# Fitting a Minibinder to a CENP-V/GFA Domain-Containing Protein

How does a small helical protein cover a surface where oily side chains lie among charged ones? Burying nonpolar groups is generally favorable, but a polar group taken out of water needs a new partner. That was the problem posed by our target, a CENP-V/GFA domain-containing protein, to a minibinder of 94 residues.

Target sequence: MVTRIARCRCGQLSATCTGDPVRVSVCHCRGCRRLTGGAFSAQARFPAEAVTLAGAFQTWERVGDSGRRAWFRWCPNCGATVMFVNEGYEDMPAIPIGAFADDDAPTPTLSIFEASKLPWVAVAGEGIEHFA

Starting binder sequence: DKKEMYKLLKKYIKLTKKNLKYIKKEKGLENPMMLKLVKFLERMAKKEELSKEELQKISNALVYSDEYLDHQGINDDDFYSTSFKLKMIIFKMQ

Every gain, loss and unchanged result here was a computational estimate, and the structures too were computed rather than measured.

At the start, the binder's helix 3 lay across target Leu110, Ile112, Phe113 and Phe131, with helix 2 also reaching that last ring. Helix 4 ran from target Arg68, past Tyr89 and Met92, to Val22 and Pro47. A script chose the replacements, all of them in the binder, and each variant was compared with the parent sequence, meaning the best design up to that point.

## The faces of helices 3 and 4

The first variant combined p.Asn60Leu in helix 3 with p.Tyr80Ile in helix 4, and it was expected to hurt severely. Binder Asn60 had rested against target Leu110 and Phe131 while hydrogen-bonding to Glu129. Binder Tyr80 had leaned on target Arg68 and made a backbone hydrogen bond to Tyr89. The variant could not be placed reliably on the target, so there were no new contacts to inspect, and neither replacement could be blamed alone.

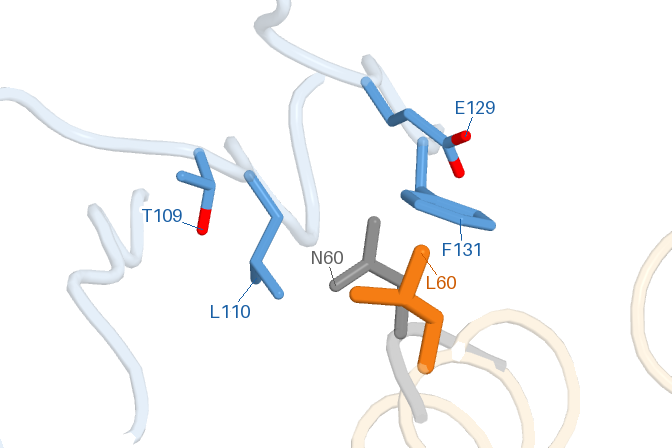
The site of p.Asn60Leu, with the old side chain in gray, the new one in orange, and target Thr109, Leu110, Glu129 and Phe131 in blue. Dashes in these pictures mark polar contacts in a single prediction; the description keeps to bonds found in a majority of the models.

Near the end of helix 4, p.Phe91His was expected to make little difference. The smaller, more polar ring kept contact with target Val22 but let go of Pro47. New contacts elsewhere, with target Thr109 and Arg68, may have compensated. The parent sequence stayed.

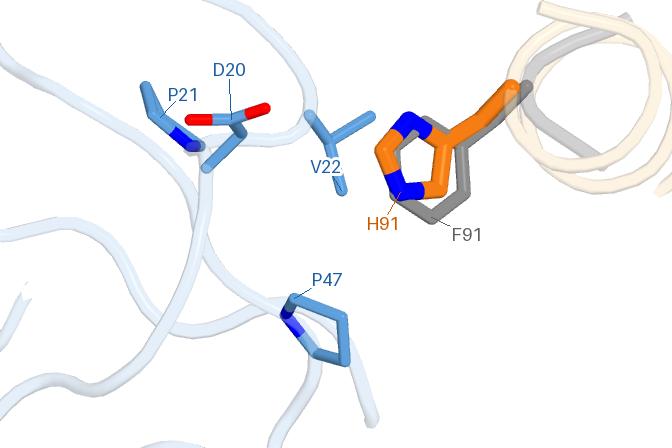
Replacement p.Phe91His beside target Asp20, Pro21, Val22 and Pro47.

No real change was expected from p.Val63Glu in helix 3 together with p.Ile74Ser in the following loop. Glutamate preserved valine's packing against target Arg23 and Leu110 and added a salt bridge to the arginine, while binder position 74 remained peripheral. Perhaps the bridge only repaid the cost of taking a carboxylate out of water. The pair was not kept.

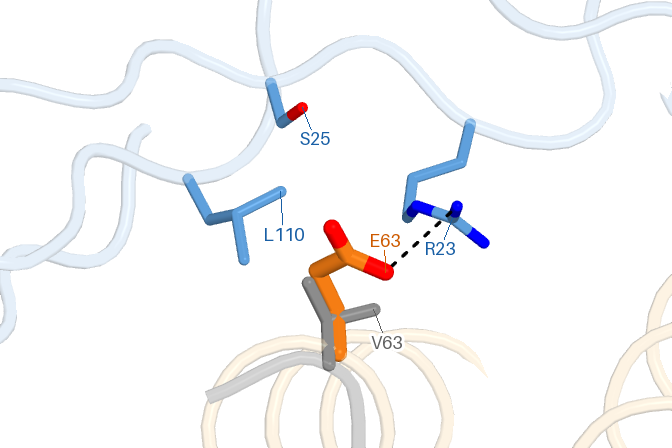
Replacement p.Val63Glu with target Arg23, Ser25 and Leu110.

## Helix 3, the connecting loop and their neighbors

The loop replacement p.Gly73Thr came out as neutral and was set aside. Glycine had only grazed target Asp65 and Ser66, whereas threonine settled against Asp65. That extra contact at the rim apparently counted for little.

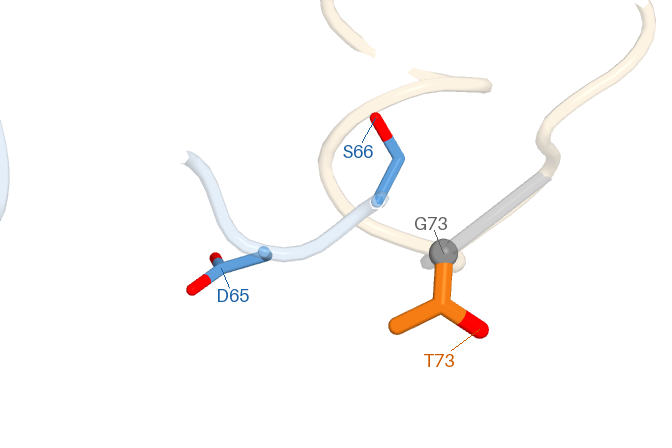
Replacement p.Gly73Thr next to target Asp65 and Ser66.

Late in helix 3, p.Asp70Thr was expected neither to help nor to hurt. The aspartate's hydrogen bond to target Ser66 disappeared, while binder Gln56 and Asn60 picked up contacts with target Thr109. The bond therefore looked dispensable, although Asp70 stayed in the parent sequence.

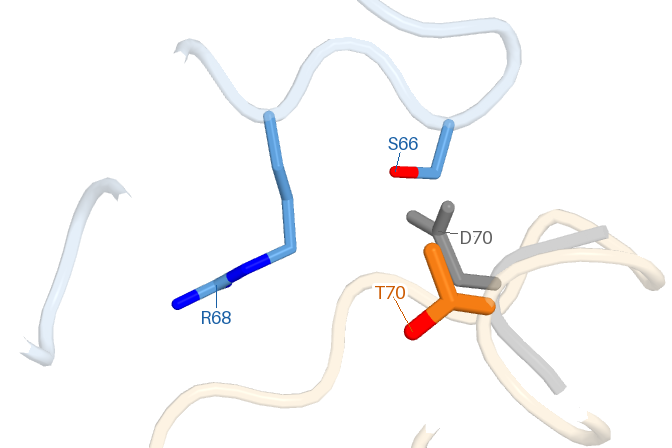
Replacement p.Asp70Thr near target Ser66 and Arg68.

Pairing p.Ile74Arg in the loop with p.Asp77Asn in helix 4 left the prediction about level. The salt bridge from binder position 77 to target Arg68 became a hydrogen bond, and binder Asn75 also engaged that arginine, possibly making up for the lost charge. The new Arg74 hardly reached the target. Neither replacement went forward.

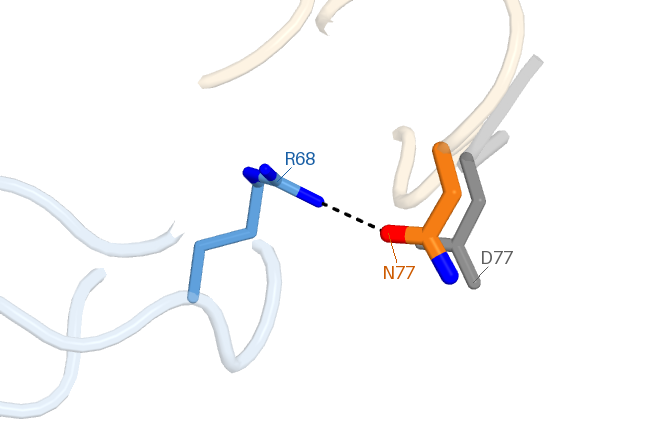
Replacement p.Asp77Asn with target Arg68.

On its own, p.Asn60Arg was expected to hurt badly. The asparagine's contacts with target Leu110, Glu129 and Phe131 gave way to a complex with no dependable arrangement. Arginine might seem a natural partner for a glutamate, but it was probably too long for this spot. With only one replacement, the damage could be traced to binder position 60.

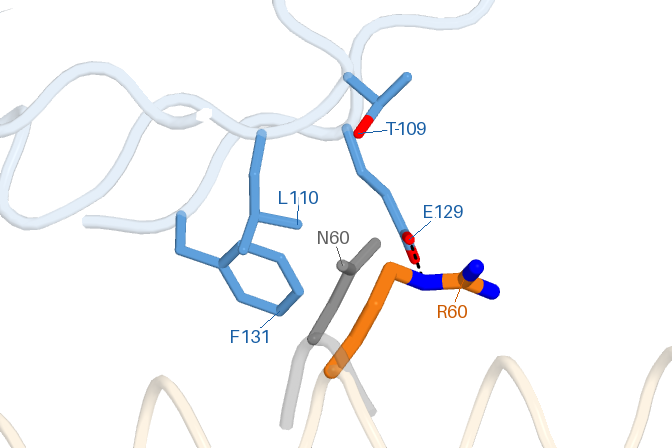
Replacement p.Asn60Arg among target Thr109, Leu110, Glu129 and Phe131.

Two replacements in helix 3, p.Lys57Met and p.Asp70Gly, were expected to have no clear effect and were dropped. Methionine, like lysine, merely brushed target Glu129. Glycine gave up the hydrogen bond to target Ser66 as contacts formed elsewhere with Thr109 and Arg68, again suggesting that this bond could be spared.

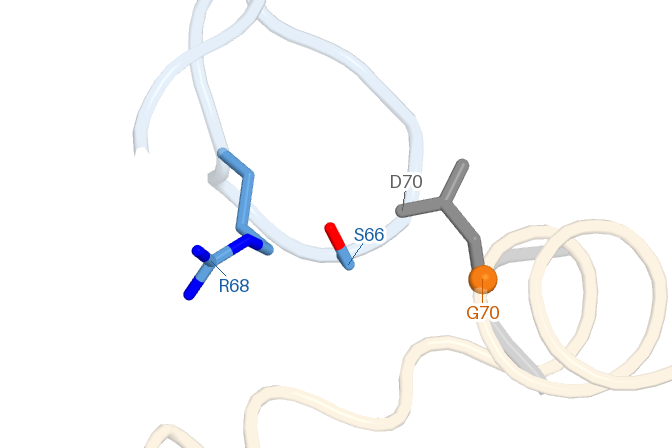
Replacement p.Asp70Gly beside target Ser66 and Arg68.

In the same helix, p.Ala61Phe with p.Asp70Leu was expected to hurt. Binder Phe61 pressed on target Phe131, which alanine had scarcely reached, and binder Leu70 traded the bond to target Ser66 for packing against Arg68. These contacts did not explain the setback, since that bond had been lost harmlessly before. Either bulky side chain may have been responsible.

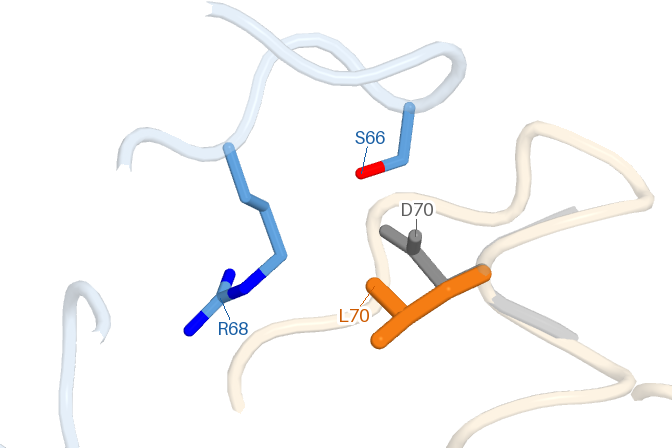
Replacement p.Asp70Leu with target Ser66 and Arg68.

The variant carrying p.Asn60Asp and p.Phe91Asn was also expected to hurt. Aspartate kept the packing on target Leu110 and Phe131, but it put a negative charge beside Glu129, where the amide had offered a hydrogen bond. Meanwhile, binder Asn91 held target Val22 and lost Pro47. Repulsion was a plausible cause, though it could not be separated from the loss of the ring.

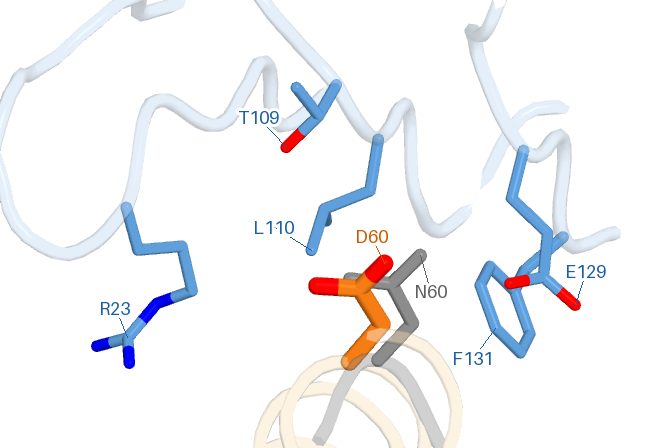
Replacement p.Asn60Asp amid target Arg23, Thr109, Leu110, Glu129 and Phe131.

Then came p.Asn60Ser, which was expected to hurt as well. Serine still touched target Leu110 and Phe131 and still hydrogen-bonded to Glu129, so the contacts gave no obvious reason. The shorter side chain may have filled the space less well.

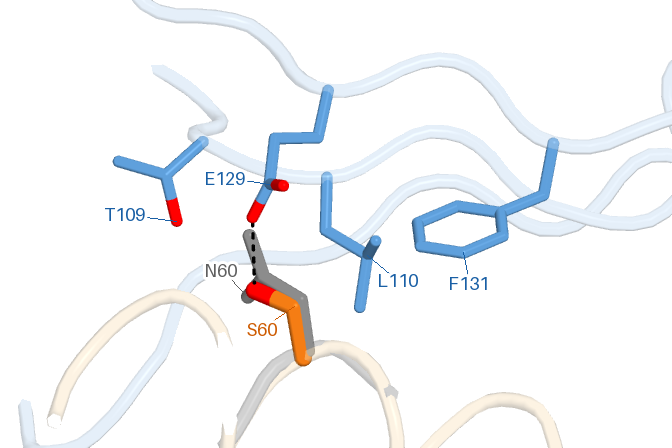
Replacement p.Asn60Ser facing target Thr109, Leu110, Glu129 and Phe131.

In helix 4, p.Tyr80Gln was expected to leave matters much as they were. Glutamine kept tyrosine's packing on target Arg68, lay against Gly88 and Tyr89, and hydrogen-bonded to Arg68 and the backbone of Glu87. The earlier backbone bond to target Tyr89 was gone. This richer polar network brought no evident advantage, and the starting design remained the parent sequence.

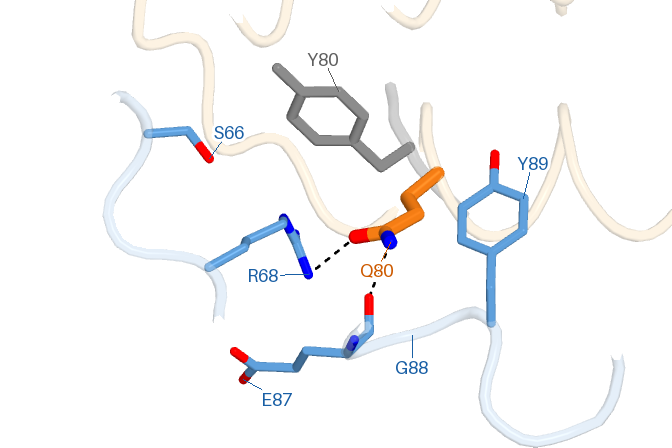
Replacement p.Tyr80Gln with target Ser66, Arg68, Glu87, Gly88 and Tyr89.

## Around the target's two phenylalanines, and away from the interface

Toward the end of helix 3, p.Tyr68Trp and p.His71Gln together were expected to help. Tyrosine had only skimmed target Phe113, but tryptophan packed against it. Glutamine kept histidine's contact with that same ring and released target Cys29, while binder Asn75 gained a hydrogen bond to target Arg68. The broad indole plausibly covered more nonpolar surface, although neither replacement was tested alone. Both entered the new parent sequence.

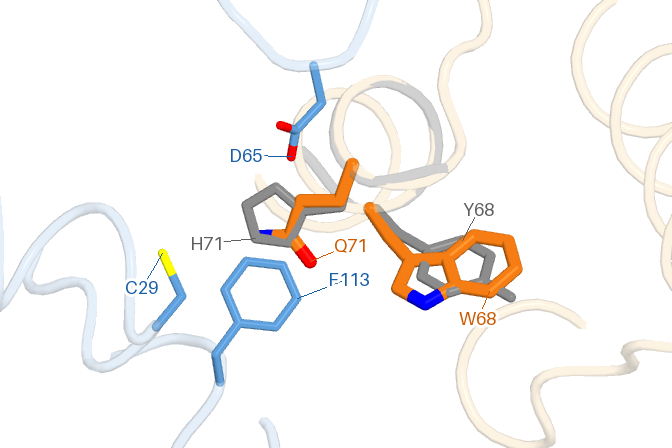
Replacements p.His71Gln and p.Tyr68Trp with target Cys29, Asp65 and Phe113.

On that background, p.Asn60Met with p.Gly73Asn was expected to hurt greatly. In the parent sequence, Asn60 now hydrogen-bonded to the backbone of target Thr109 as well as to Glu129, and binder Gly73 sat at the fringe. The variant yielded no trustworthy complex. Methionine could not supply the amide's bonds, which, given the earlier variants, made position 60 the likelier culprit.

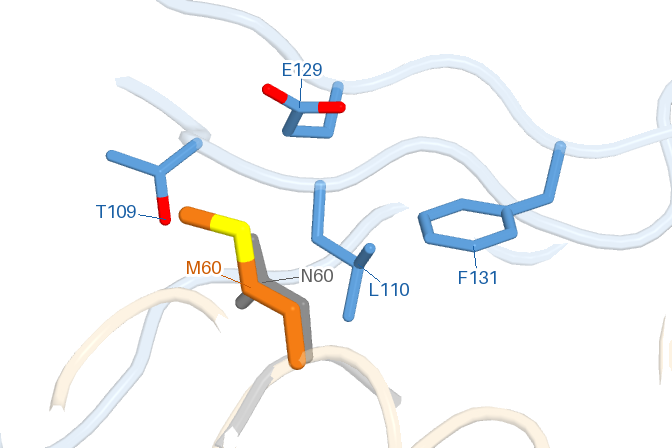
Replacement p.Asn60Met near target Thr109, Leu110, Glu129 and Phe131.

Over in helix 1, no appreciable effect was expected from p.Lys25Arg, and it was not retained. Neither side chain made lasting contact with the target, and the charge was conserved.

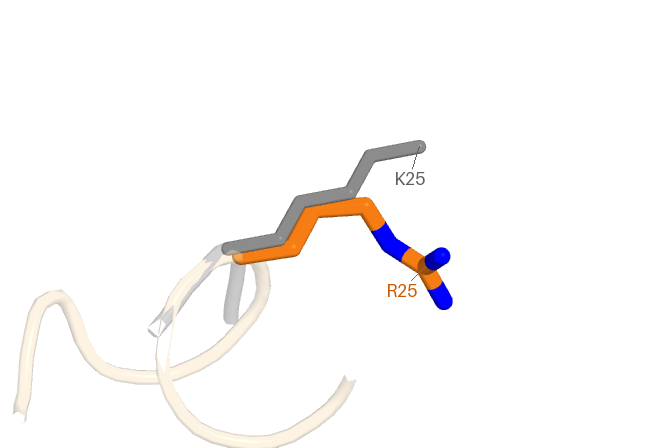
Replacement p.Lys25Arg, with no target residue close enough to be drawn.

## Around target Tyr89, Arg23 and Glu129

Combining p.Ala61Pro in helix 3 with p.Phe84Asn in helix 4 was expected to be roughly neutral. Proline, like alanine, made only glancing contact with target Phe131, and its tendency to disturb helices brought no net penalty. Binder Asn84 kept the contact with target Tyr89 and exchanged packing on Met92 for a hydrogen bond to Asp91, perhaps an even trade. The parent sequence was unchanged.

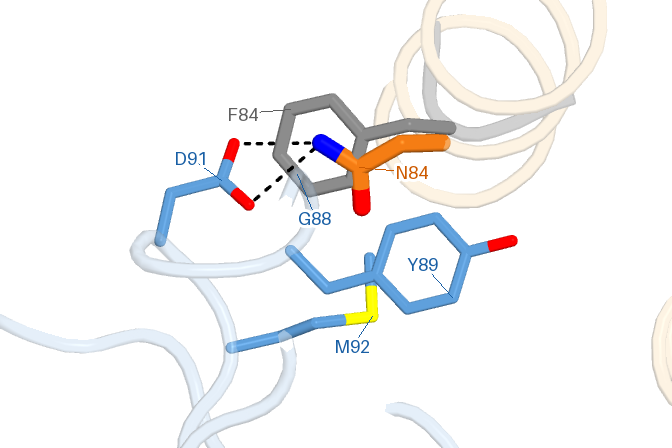
Replacement p.Phe84Asn beside target Gly88, Tyr89, Asp91 and Met92.

One turn farther along helix 4, p.Lys87Met was expected to help. Lysine had held its positive charge close to target Arg23, whereas methionine, similar in reach but uncharged, packed against that arginine. Turning repulsion into contact was the likely benefit. Elsewhere, binder Gln56 and Asn60 gained hydrogen bonds to target Thr109, binder Phe84 reached target Asp91, and binder Met88 lost touch with target Met92. This variant became the parent sequence.

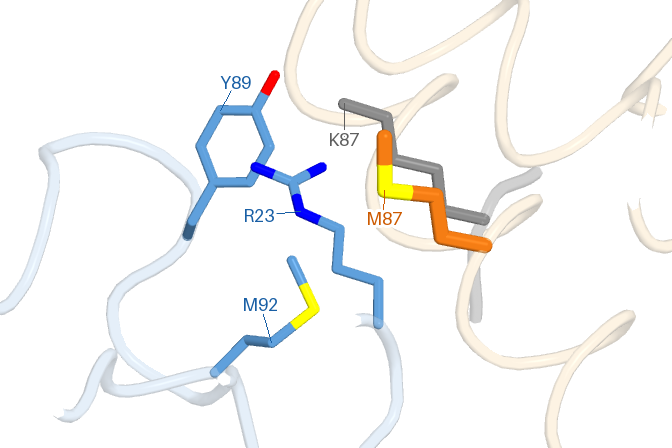
Replacement p.Lys87Met with target Arg23, Tyr89 and Met92.

Back in helix 3, p.Lys57Arg was expected to change little. Arginine formed a salt bridge with target Glu129, which lysine had hardly met. Water may have weakened this pairing at the edge of the interface, and the replacement was not adopted.

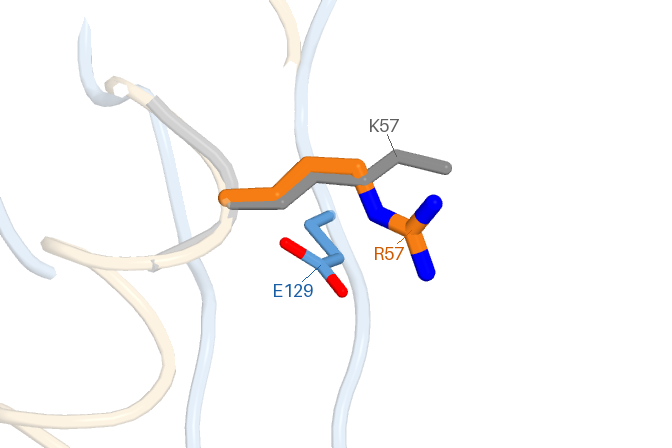
Replacement p.Lys57Arg next to target Glu129.

With p.Tyr80Phe, neither help nor harm was expected. Both rings lay against target Arg68 and Tyr89, suggesting that the hydroxyl contributed little. Tyrosine stayed.

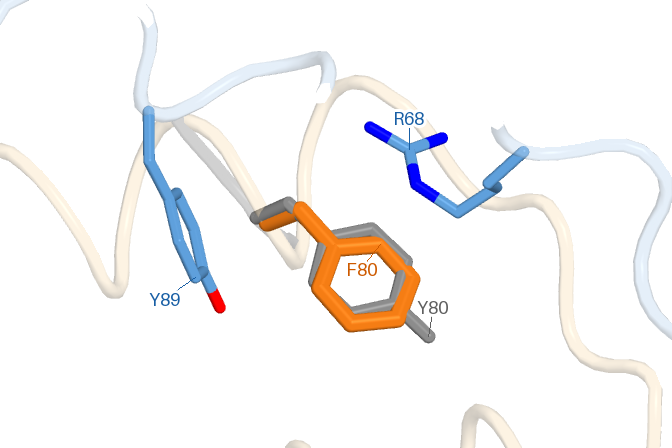
Replacement p.Tyr80Phe alongside target Arg68 and Tyr89.

## The whole interface

The best design carried p.Tyr68Trp, p.His71Gln and p.Lys87Met. Together they were expected to help greatly relative to the start, and the interface was predicted with confidence.

Final binder sequence: DKKEMYKLLKKYIKLTKKNLKYIKKEKGLENPMMLKLVKFLERMAKKEELSKEELQKISNALVYSDEWLDQQGINDDDFYSTSFKLMMIIFKMQ

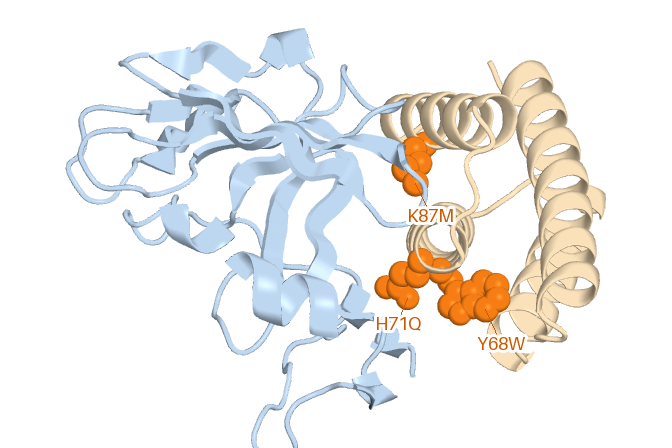
The whole final complex, with the target in pale blue, the binder in pale orange, and the side chains that differ from the start as orange spheres.

So what did this target want? The predictions favored asparagine at binder position 60, a compact, uncharged amide that hydrogen-bonded to target Thr109 and Glu129 while fitting against Leu110 and Phe131. Every variant that replaced it fared worse. They also favored tryptophan at 68 paired with glutamine at 71 against target Phe113, and uncharged methionine at 87 against target Arg23.

Around these positions, binder Met33, Leu37, Tyr64 and Glu67 covered the patch formed by target Ile112, Phe113 and Phe131, although none was varied. Along helix 4, the rings at 80, 84 and 91 supplied further packing, yet each gave way to a polar residue in at least one neutral variant.

The predictions argued against a long, purely nonpolar, charged or undersized side chain at binder position 60, against a positive charge facing target Arg23, and against bulky hydrophobic residues at binder positions 61 and 70 together. Extra salt bridges brought no clear gain. What the predictions favored was preserving the well-fitted amide, covering the target's aromatic surface and removing the like charge beside its arginine.